# Nanobody swaps against the SWIRM domain of yeast SWI3

A loop arginine, met by binder aspartates, was the most distinctive residue of this site on the SWIRM domain of SWI3, a subunit of the Saccharomyces cerevisiae SWI/SNF complex. The structures and outcomes below were computed from models of the binding interface, not measured.

Target sequence: IVIPSYSKWFNLEKIHSIEVQSLPEFFTNRIPSKTPEVYMRYRNFMVNSYRLNPNEYFSVTTARRNVSGDAAALFRLHKFLTKWGLINYQVDSKLLPK

Starting nanobody: QVQLQESGGGLVQAGGSLRLSCTTSGRTSSIFVVSWFRQAPGEEREFVGAIFRTTPYTDYADSVKGRFTISRDNAKNTFYLQMNSLKTEDTAVYYCAATALEYGRRFKASYYWGQGTQVTVSS

The predicted pose of the binder on its target:
């Protein structure tokens, strides 16, 4: 699996401060259903699912079909992971959504 | 193994101000967020707000936004809830809570609670 050098901080077994700062809704205890454990489950599902077929685009629609939760939160997580190249990094540019 | 103690509660007139303190001890470096909650008699516990330990990020419930401010003094391991423009509906026991991330055999978040401090707002 290829990841960018700027994402070497990422560890499937831990939560880095970058993640907390970027997706604070899972960490403030404002919403009972949005917890660090829920974040870890969602994140690892998306990353592991992408890694099974790294040349295939992993969409937020696919994530929504497989996890229950706030759709907007799943969009924000998907955007965050894509930005850091933790998902969709190896996808052929011709297969990326427009 | 984090201990929290609230202080600063009391009786205050509507429109007044009060500052609560939450002093933390023990393994305080493991804390990543401190949150304030309140509970009035016969009601469910309600989120008031939160602050991250190492960044300036804060979050507030809509019912207190603009009136309450959370801050911290990391050198003193103390977190503050400044309550202004108090209303009778702010009457409650106020709790601080700390959340720590634990990376043992299974990932989990651990939650530590203070004993609470009573705030009573009279008309």
């Amino acid at each position: 699996i290829v990841i960018p050098s700027y994402s070497k901080w990422f560890n499937l077994e831990k939560i880095h401060s970058i993640e907390v700062q970027s997706l604070p809704e899972f960490f403030t205890n404002r919403i009972p259903s949005k917890t660090p454990e829920v974040y870890m489950r969602y994140r690892n599902f998306m990353v592991n699912s992408y890694r099974l077929n790294p040349n295939e685009y992993f969409s937020v629609t696919t994530a929504r079909r497989n996890v229950s939760g706030d759709a907007a939160a799943l969009f924000r997580l998907h955007k965050f992971l894509t930005k850091w190249g933790l998902i969709n990094y190896q996808v052929d540019s011709k297969l990326l959504p427009k | 193994q984090v201990q929290l103690q609230e202080s600063g509660g009391g009786l205050v007139q509507a429109g007044g101000s009060l500052r609560l303190s939450c002093t933390t001890s023990g393994r305080t470096s493991s804390i990543f967020v401190v949150s304030w909650f309140r509970q009035a008699p016969g009601e469910e516990r309600e989120f008031v707000g939160a602050i991250f330990r190492t960044t300036p990020y804060t979050d507030y419930a809509d019912s207190v936004k603009g009136r309450f401010t959370i801050s911290r003094d990391n050198a003193k391991n103390t977190f503050y809830l400044q309550m202004n423009s108090l209303k009778t509906e702010d009457t409650a026991v106020y709790y601080c809570a700390a959340t720590a991330l634990e990376y043992g055999r299974r990932f989990k978040a651990s939650y530590y609670w203070g004993q609470g401090t009573q705030v009573t707002v009279s008309s």

Numbering is sequential along each chain and follows no antibody scheme. The arginine, target R30, formed salt bridges with binder D59 and D62. Binder CDR2 lay against target V20, Q21, P24 and T28, while CDR3 covered target I15, P36, E37 and M40. Each candidate carried binder swaps made in the parent, the best design so far, and only improvements were carried forward.

## S35H+F52W+T55N

S35H+F52W+T55N was predicted to be a strongly affinity-reducing change. In the parent, binder S35 hydrogen-bonded to target T28 and N29, F52 lay against target V20, P24 and T28, and T55 met target Q21. The candidate could not be placed reliably, so its contacts offered no explanation.

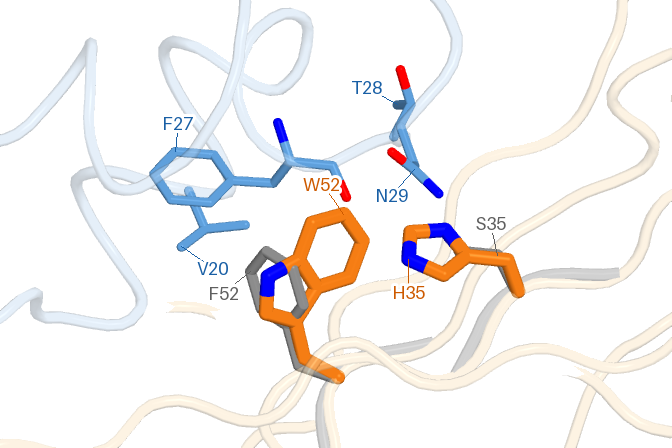
F52W and S35H, with the old binder overlaid on the new pose, old side chains gray, new ones orange and target V20, F27, T28 and N29 blue. The close-ups each come from a single predicted structure, whose polar contacts are dashed; a bond that most other predictions lack is treated as absent in the text.

## V33M

With V33M, predicted affinity sank below the parent's. Methionine kept valine's contact with target F27 and reached T28, but binder F52 lost target T28 and binder L101 lost target I15. The longer chain may have displaced its neighbours.

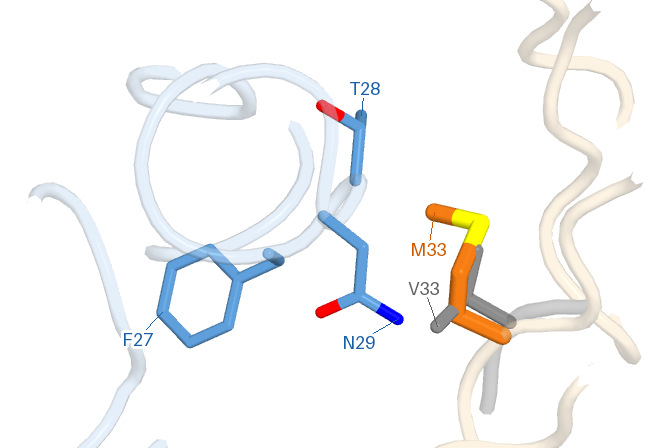
V33M beside target F27, T28 and N29.

## A50Y+Y103D+K108Y

Judged against the parent, A50Y+Y103D+K108Y had a looser modelled hold. Binder D103 gained a salt bridge to target K14 but gave up tyrosine's contact with E13 and hydrogen bond to the I15 backbone. Binder Y50 added target P24, and Y108 found no lasting partner. The new charge pair apparently could not offset the other changes.

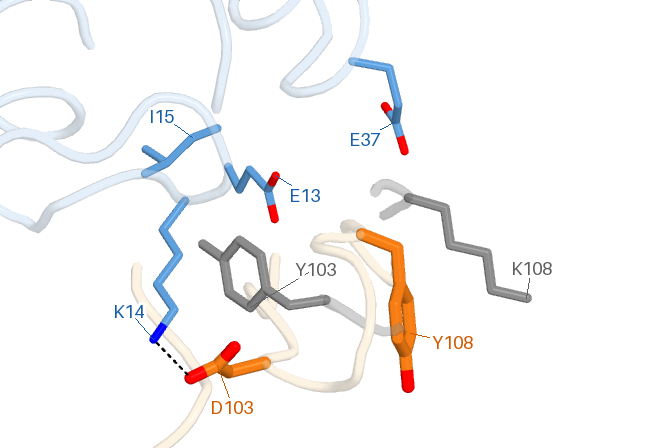
Y103D and K108Y with target E13, K14, I15 and E37.

## V33M+F107W+K108Y

V33M+F107W+K108Y was predicted to bind less strongly than the parent. Binder W107 kept phenylalanine's partners, while Y108 had no stable one. Binder M33 shifted from target F27 to T28 and N29, where binder S35 lost its hydrogen bonds. V33M, already unfavourable alone, was a plausible contributor.

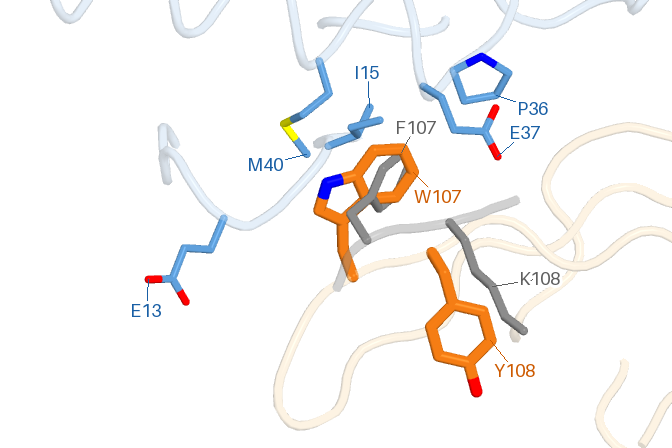
F107W and K108Y with target I15, P36, E37 and M40.

## A50S+L101F+A109Y

A50S+L101F+A109Y made the binder far inferior to the parent in computed binding. Binder S50 stayed on target T28, and F101 added target V20 and F27. Binder Y109 lay against target P36 and E37 without alanine's backbone hydrogen bond to E37. The added rings may have distorted how CDR3 sat.

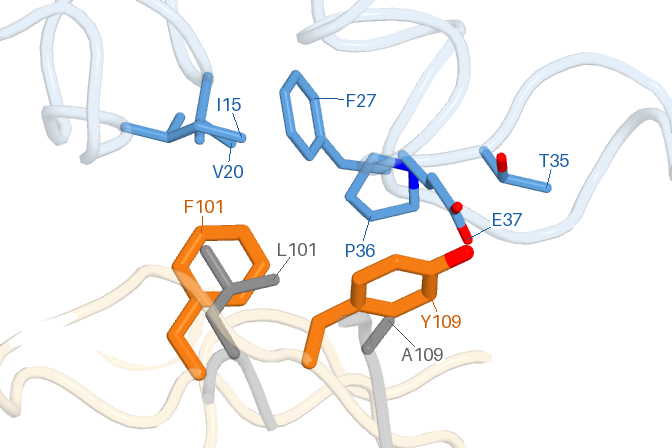
L101F and A109Y with target I15, V20, F27, P36 and E37.

## D59W+L101W+K108N

The prediction for D59W+L101W+K108N was reduced affinity. Binder W59 traded the salt bridge with target R30 for packing against V20, P24 and T28. Binder W101 spread onto target V20 and F27, and N108 still only grazed target E37. Added nonpolar bulk seemed a poor exchange for charge pairing.

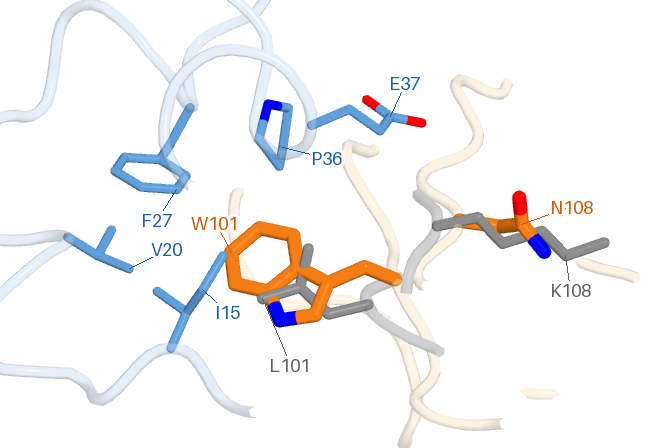
L101W and K108N with target I15, V20, F27, P36 and E37.

## F52L+D59E+Y103W

F52L+D59E+Y103W was modelled as an affinity-neutral change. Binder E59, still acidic, preserved the salt bridge to target R30. Binder L52 retained only target V20, and W103 rested against target K14 and I15 without tyrosine's hydrogen bond. Gains elsewhere, including a bond from binder Y111 to target E37, may have balanced the losses.

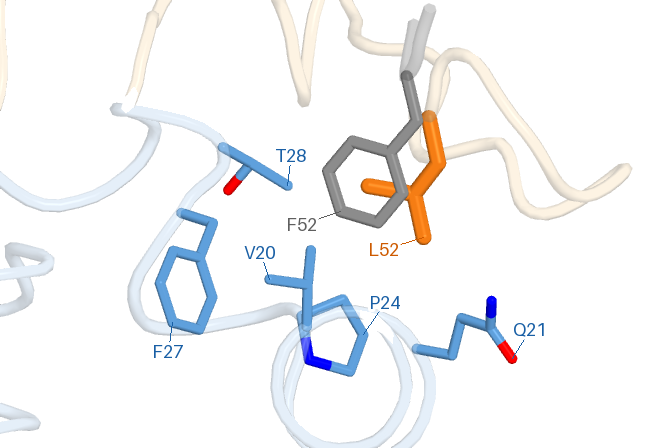
F52L with target V20, Q21, P24, F27 and T28.

## F52L+T54K+T55G

With F52L+T54K+T55G, predicted affinity rose above the parent's. In CDR2, L52 kept target V20 and exchanged P24 and T28 for Q21. Binder K54 brushed target S17 and Q21, and G55 gave up most of threonine's contact with Q21. Smaller side chains at 52 and 55 may have let the loop settle against the helix, although no swap was isolated. This candidate became the parent.

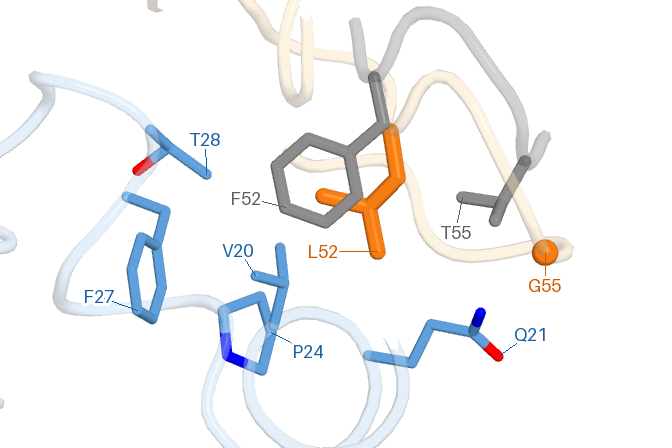
F52L and T55G with target V20, Q21, P24, F27 and T28.

## S35N+K54S+A109K

S35N+K54S+A109K had a looser predicted hold than the new parent. Binder N35 and S54 gained hydrogen bonds to target N29 and Q21 respectively, and K109 replaced a backbone bond to target E37 with a salt bridge. Meanwhile, binder F32, V33 and F37 lost target V20, F27 and N29 respectively. Polar groups must shed water to pair, so the new bonds may not have repaid the disturbed packing.

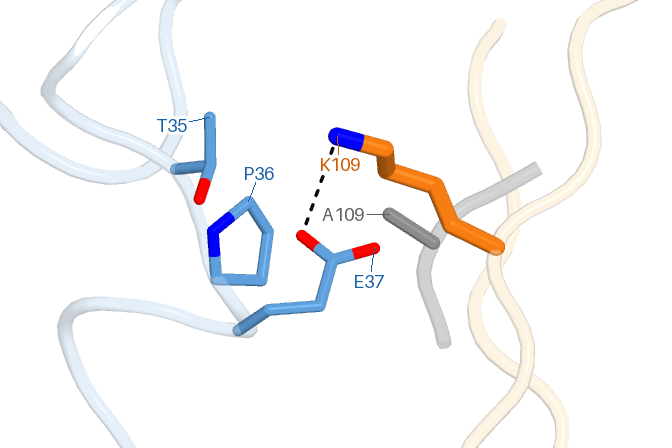
A109K beside target T35, P36 and E37.

## F107M

The F107M candidate was expected to bind about as strongly as the parent. Methionine covered target I15, P36, E37 and M40 as phenylalanine had, suggesting that this patch accepted a sizeable hydrophobic side chain with or without a ring.

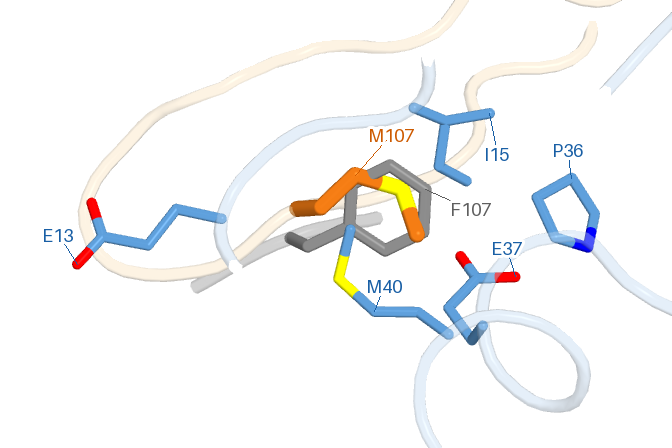
F107M with target I15, P36, E37 and M40.

## V33T+L52S+D59A

In predicted binding, V33T+L52S+D59A left the candidate far inferior to the parent. Binder T33 gained a hydrogen bond to the target F27 backbone, but S52 lost target V20 and Q21, and A59 lost target R30. The backbone bond from binder Y60 to that arginine also went. Removing hydrophobic packing and a salt bridge together was the likely cost.

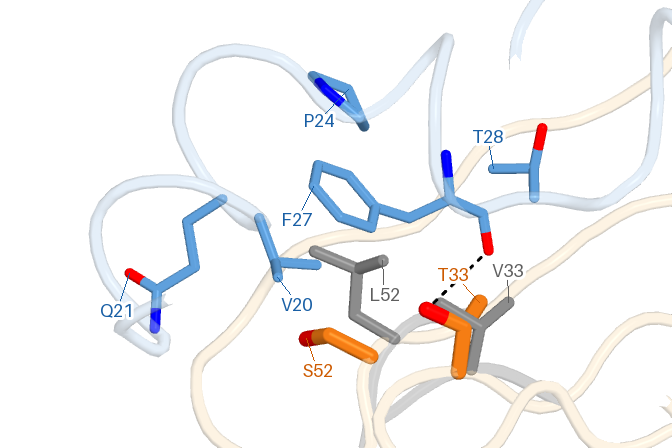
V33T and L52S with target V20, Q21, P24, F27 and T28.

## Y57K

Y57K was computed to be affinity-reducing. The binder's tyrosine had rested on target P24, whereas lysine moved to target Q21 and hydrogen-bonded to its backbone. Aromatic rings stack well against proline, and the new bond apparently did not replace that fit.

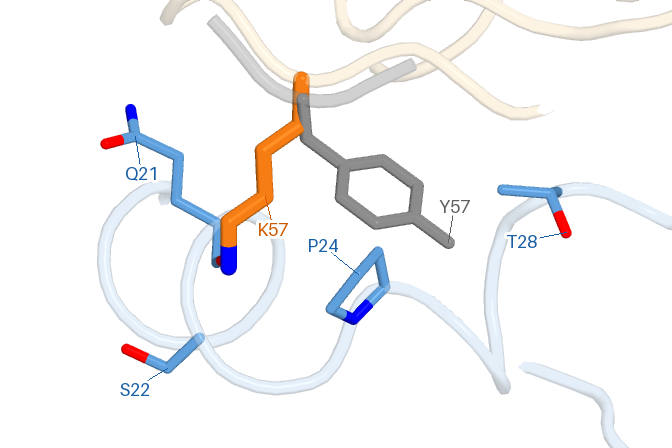
Y57K with target Q21, S22, P24 and T28.

## V33A+K54I+A109P

V33A+K54I+A109P was predicted to be an affinity-neutral change. Binder A33 drew back from target F27 and T28, I54 skimmed target Q21, and P109 met target P36 and E37 without the backbone hydrogen bond. Binder Y103 also lost its contacts. Gains such as binder L52 reaching target P24 may have compensated.

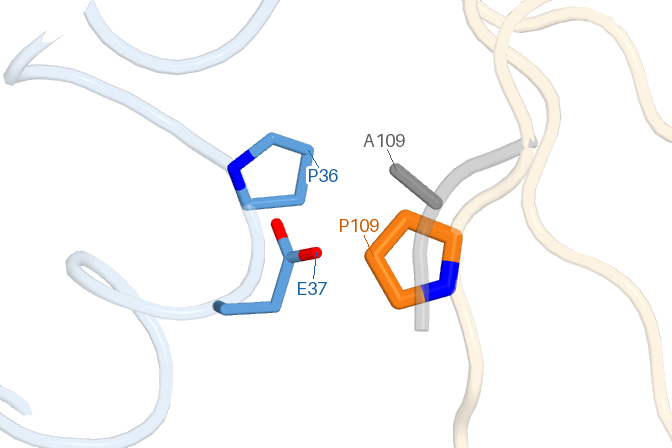
A109P beside target P36 and E37.

## R53K+R106G+Y111V

With R53K+R106G+Y111V, modelled affinity edged slightly above the parent's. Binder positions 53 and 106 had no persistent target contact before or after, and V111 only grazed target N29, where tyrosine had packed. The contacts did not explain the gain. All three swaps were carried forward.

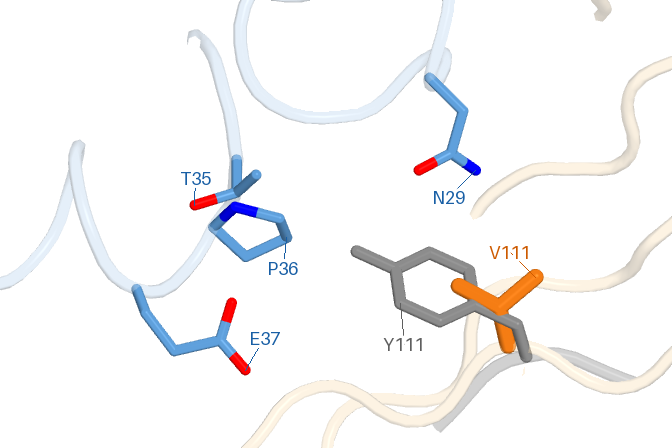
Y111V with target N29, T35, P36 and E37.

## V33I+L101M+Y103F

Against the updated parent, V33I+L101M+Y103F had a looser computed hold. Binder I33 added target V20, and M101 added target F27. Binder F103, lacking the hydroxyl, lost the hydrogen bond to target I15, and the binder's backbone bonds to target R30 and E37 also disappeared. The extra packing may have come at the expense of polar alignment.

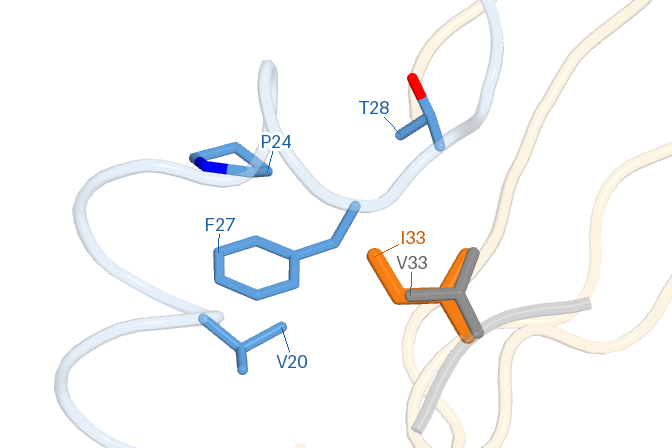
V33I with target V20, P24, F27 and T28.

## F32V

The F32V candidate was predicted to bind slightly more strongly than the parent. In CDR1, valine kept target V20 and released S17, while binder Y103 lost target E13. A compact side chain may have fitted more easily, though no new contact accounted for the gain. The swap was kept.

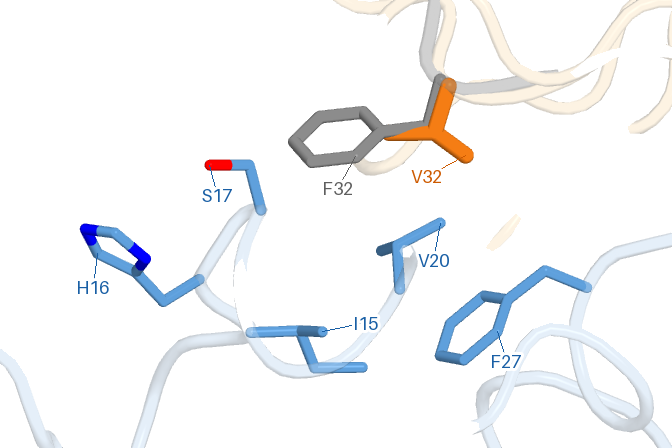
F32V with target I15, S17, V20 and F27.

## K54Y+Y103T+F107N

K54Y+Y103T+F107N made the binder inferior to the parent in modelled binding. Binder N107 hydrogen-bonded to target E37 but abandoned the packing over I15, P36 and M40. Binder T103 lost the bond to target I15 and scarcely reached K14, while Y54 only brushed target Q21. Uncovering the nonpolar patch probably contributed.

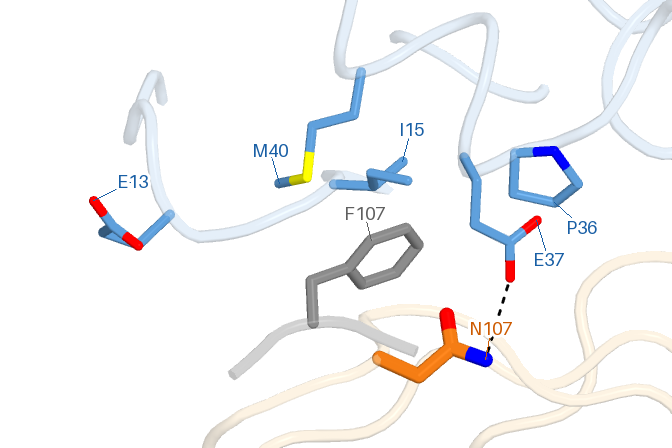
F107N with target I15, P36, E37 and M40.

## The resulting design

The best design carried F32V+F52L+R53K+T54K+T55G+R106G+Y111V. It was predicted to bind far better than the start, with a confidently modelled interface.

Final sequence: QVQLQESGGGLVQAGGSLRLSCTTSGRTSSIVVVSWFRQAPGEEREFVGAILKKGPYTDYADSVKGRFTISRDNAKNTFYLQMNSLKTEDTAVYYCAATALEYGRGFKASVYWGQGTQVTVSS

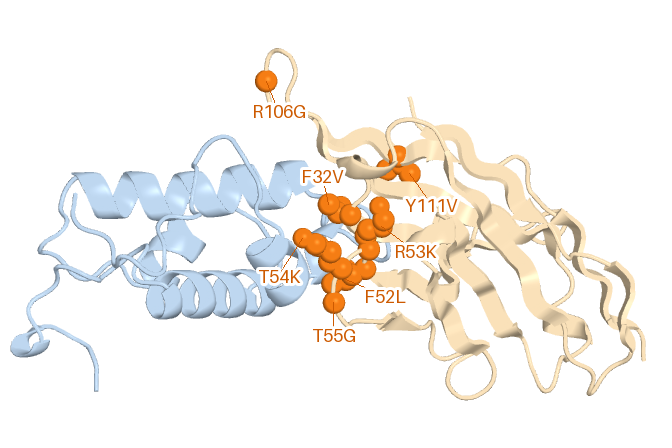
The whole final complex, with the target pale blue, the binder pale orange and side chains that differ from the start as orange spheres.

## What this target wants from a binder

The predictions favoured an acid at binder 59 facing target R30, an aromatic ring at 57 against target P24, and modest aliphatic side chains, V32 and L52, on target V20. In CDR3, they favoured L101 and either phenylalanine or methionine at 107 over target I15 and P36. Binder S35, T99, Y103 and A109 supplied hydrogen bonds to target T28, N29, I15 and E37 respectively, although some neutral candidates did without those from 103 and 109. Framework F37 and F47 supported target N29 and R30.

Single swaps argued against methionine at binder 33 and lysine at 57. With less certainty, combined swaps argued against aromatics at 101, larger residues at 35, removal of the acid at 59, and small polar residues at 52, 103 or 107. Added contacts often accompanied weaker predicted binding, whereas every improvement included a swap to a smaller side chain and left binder Y57, D59, L101 and F107 in place.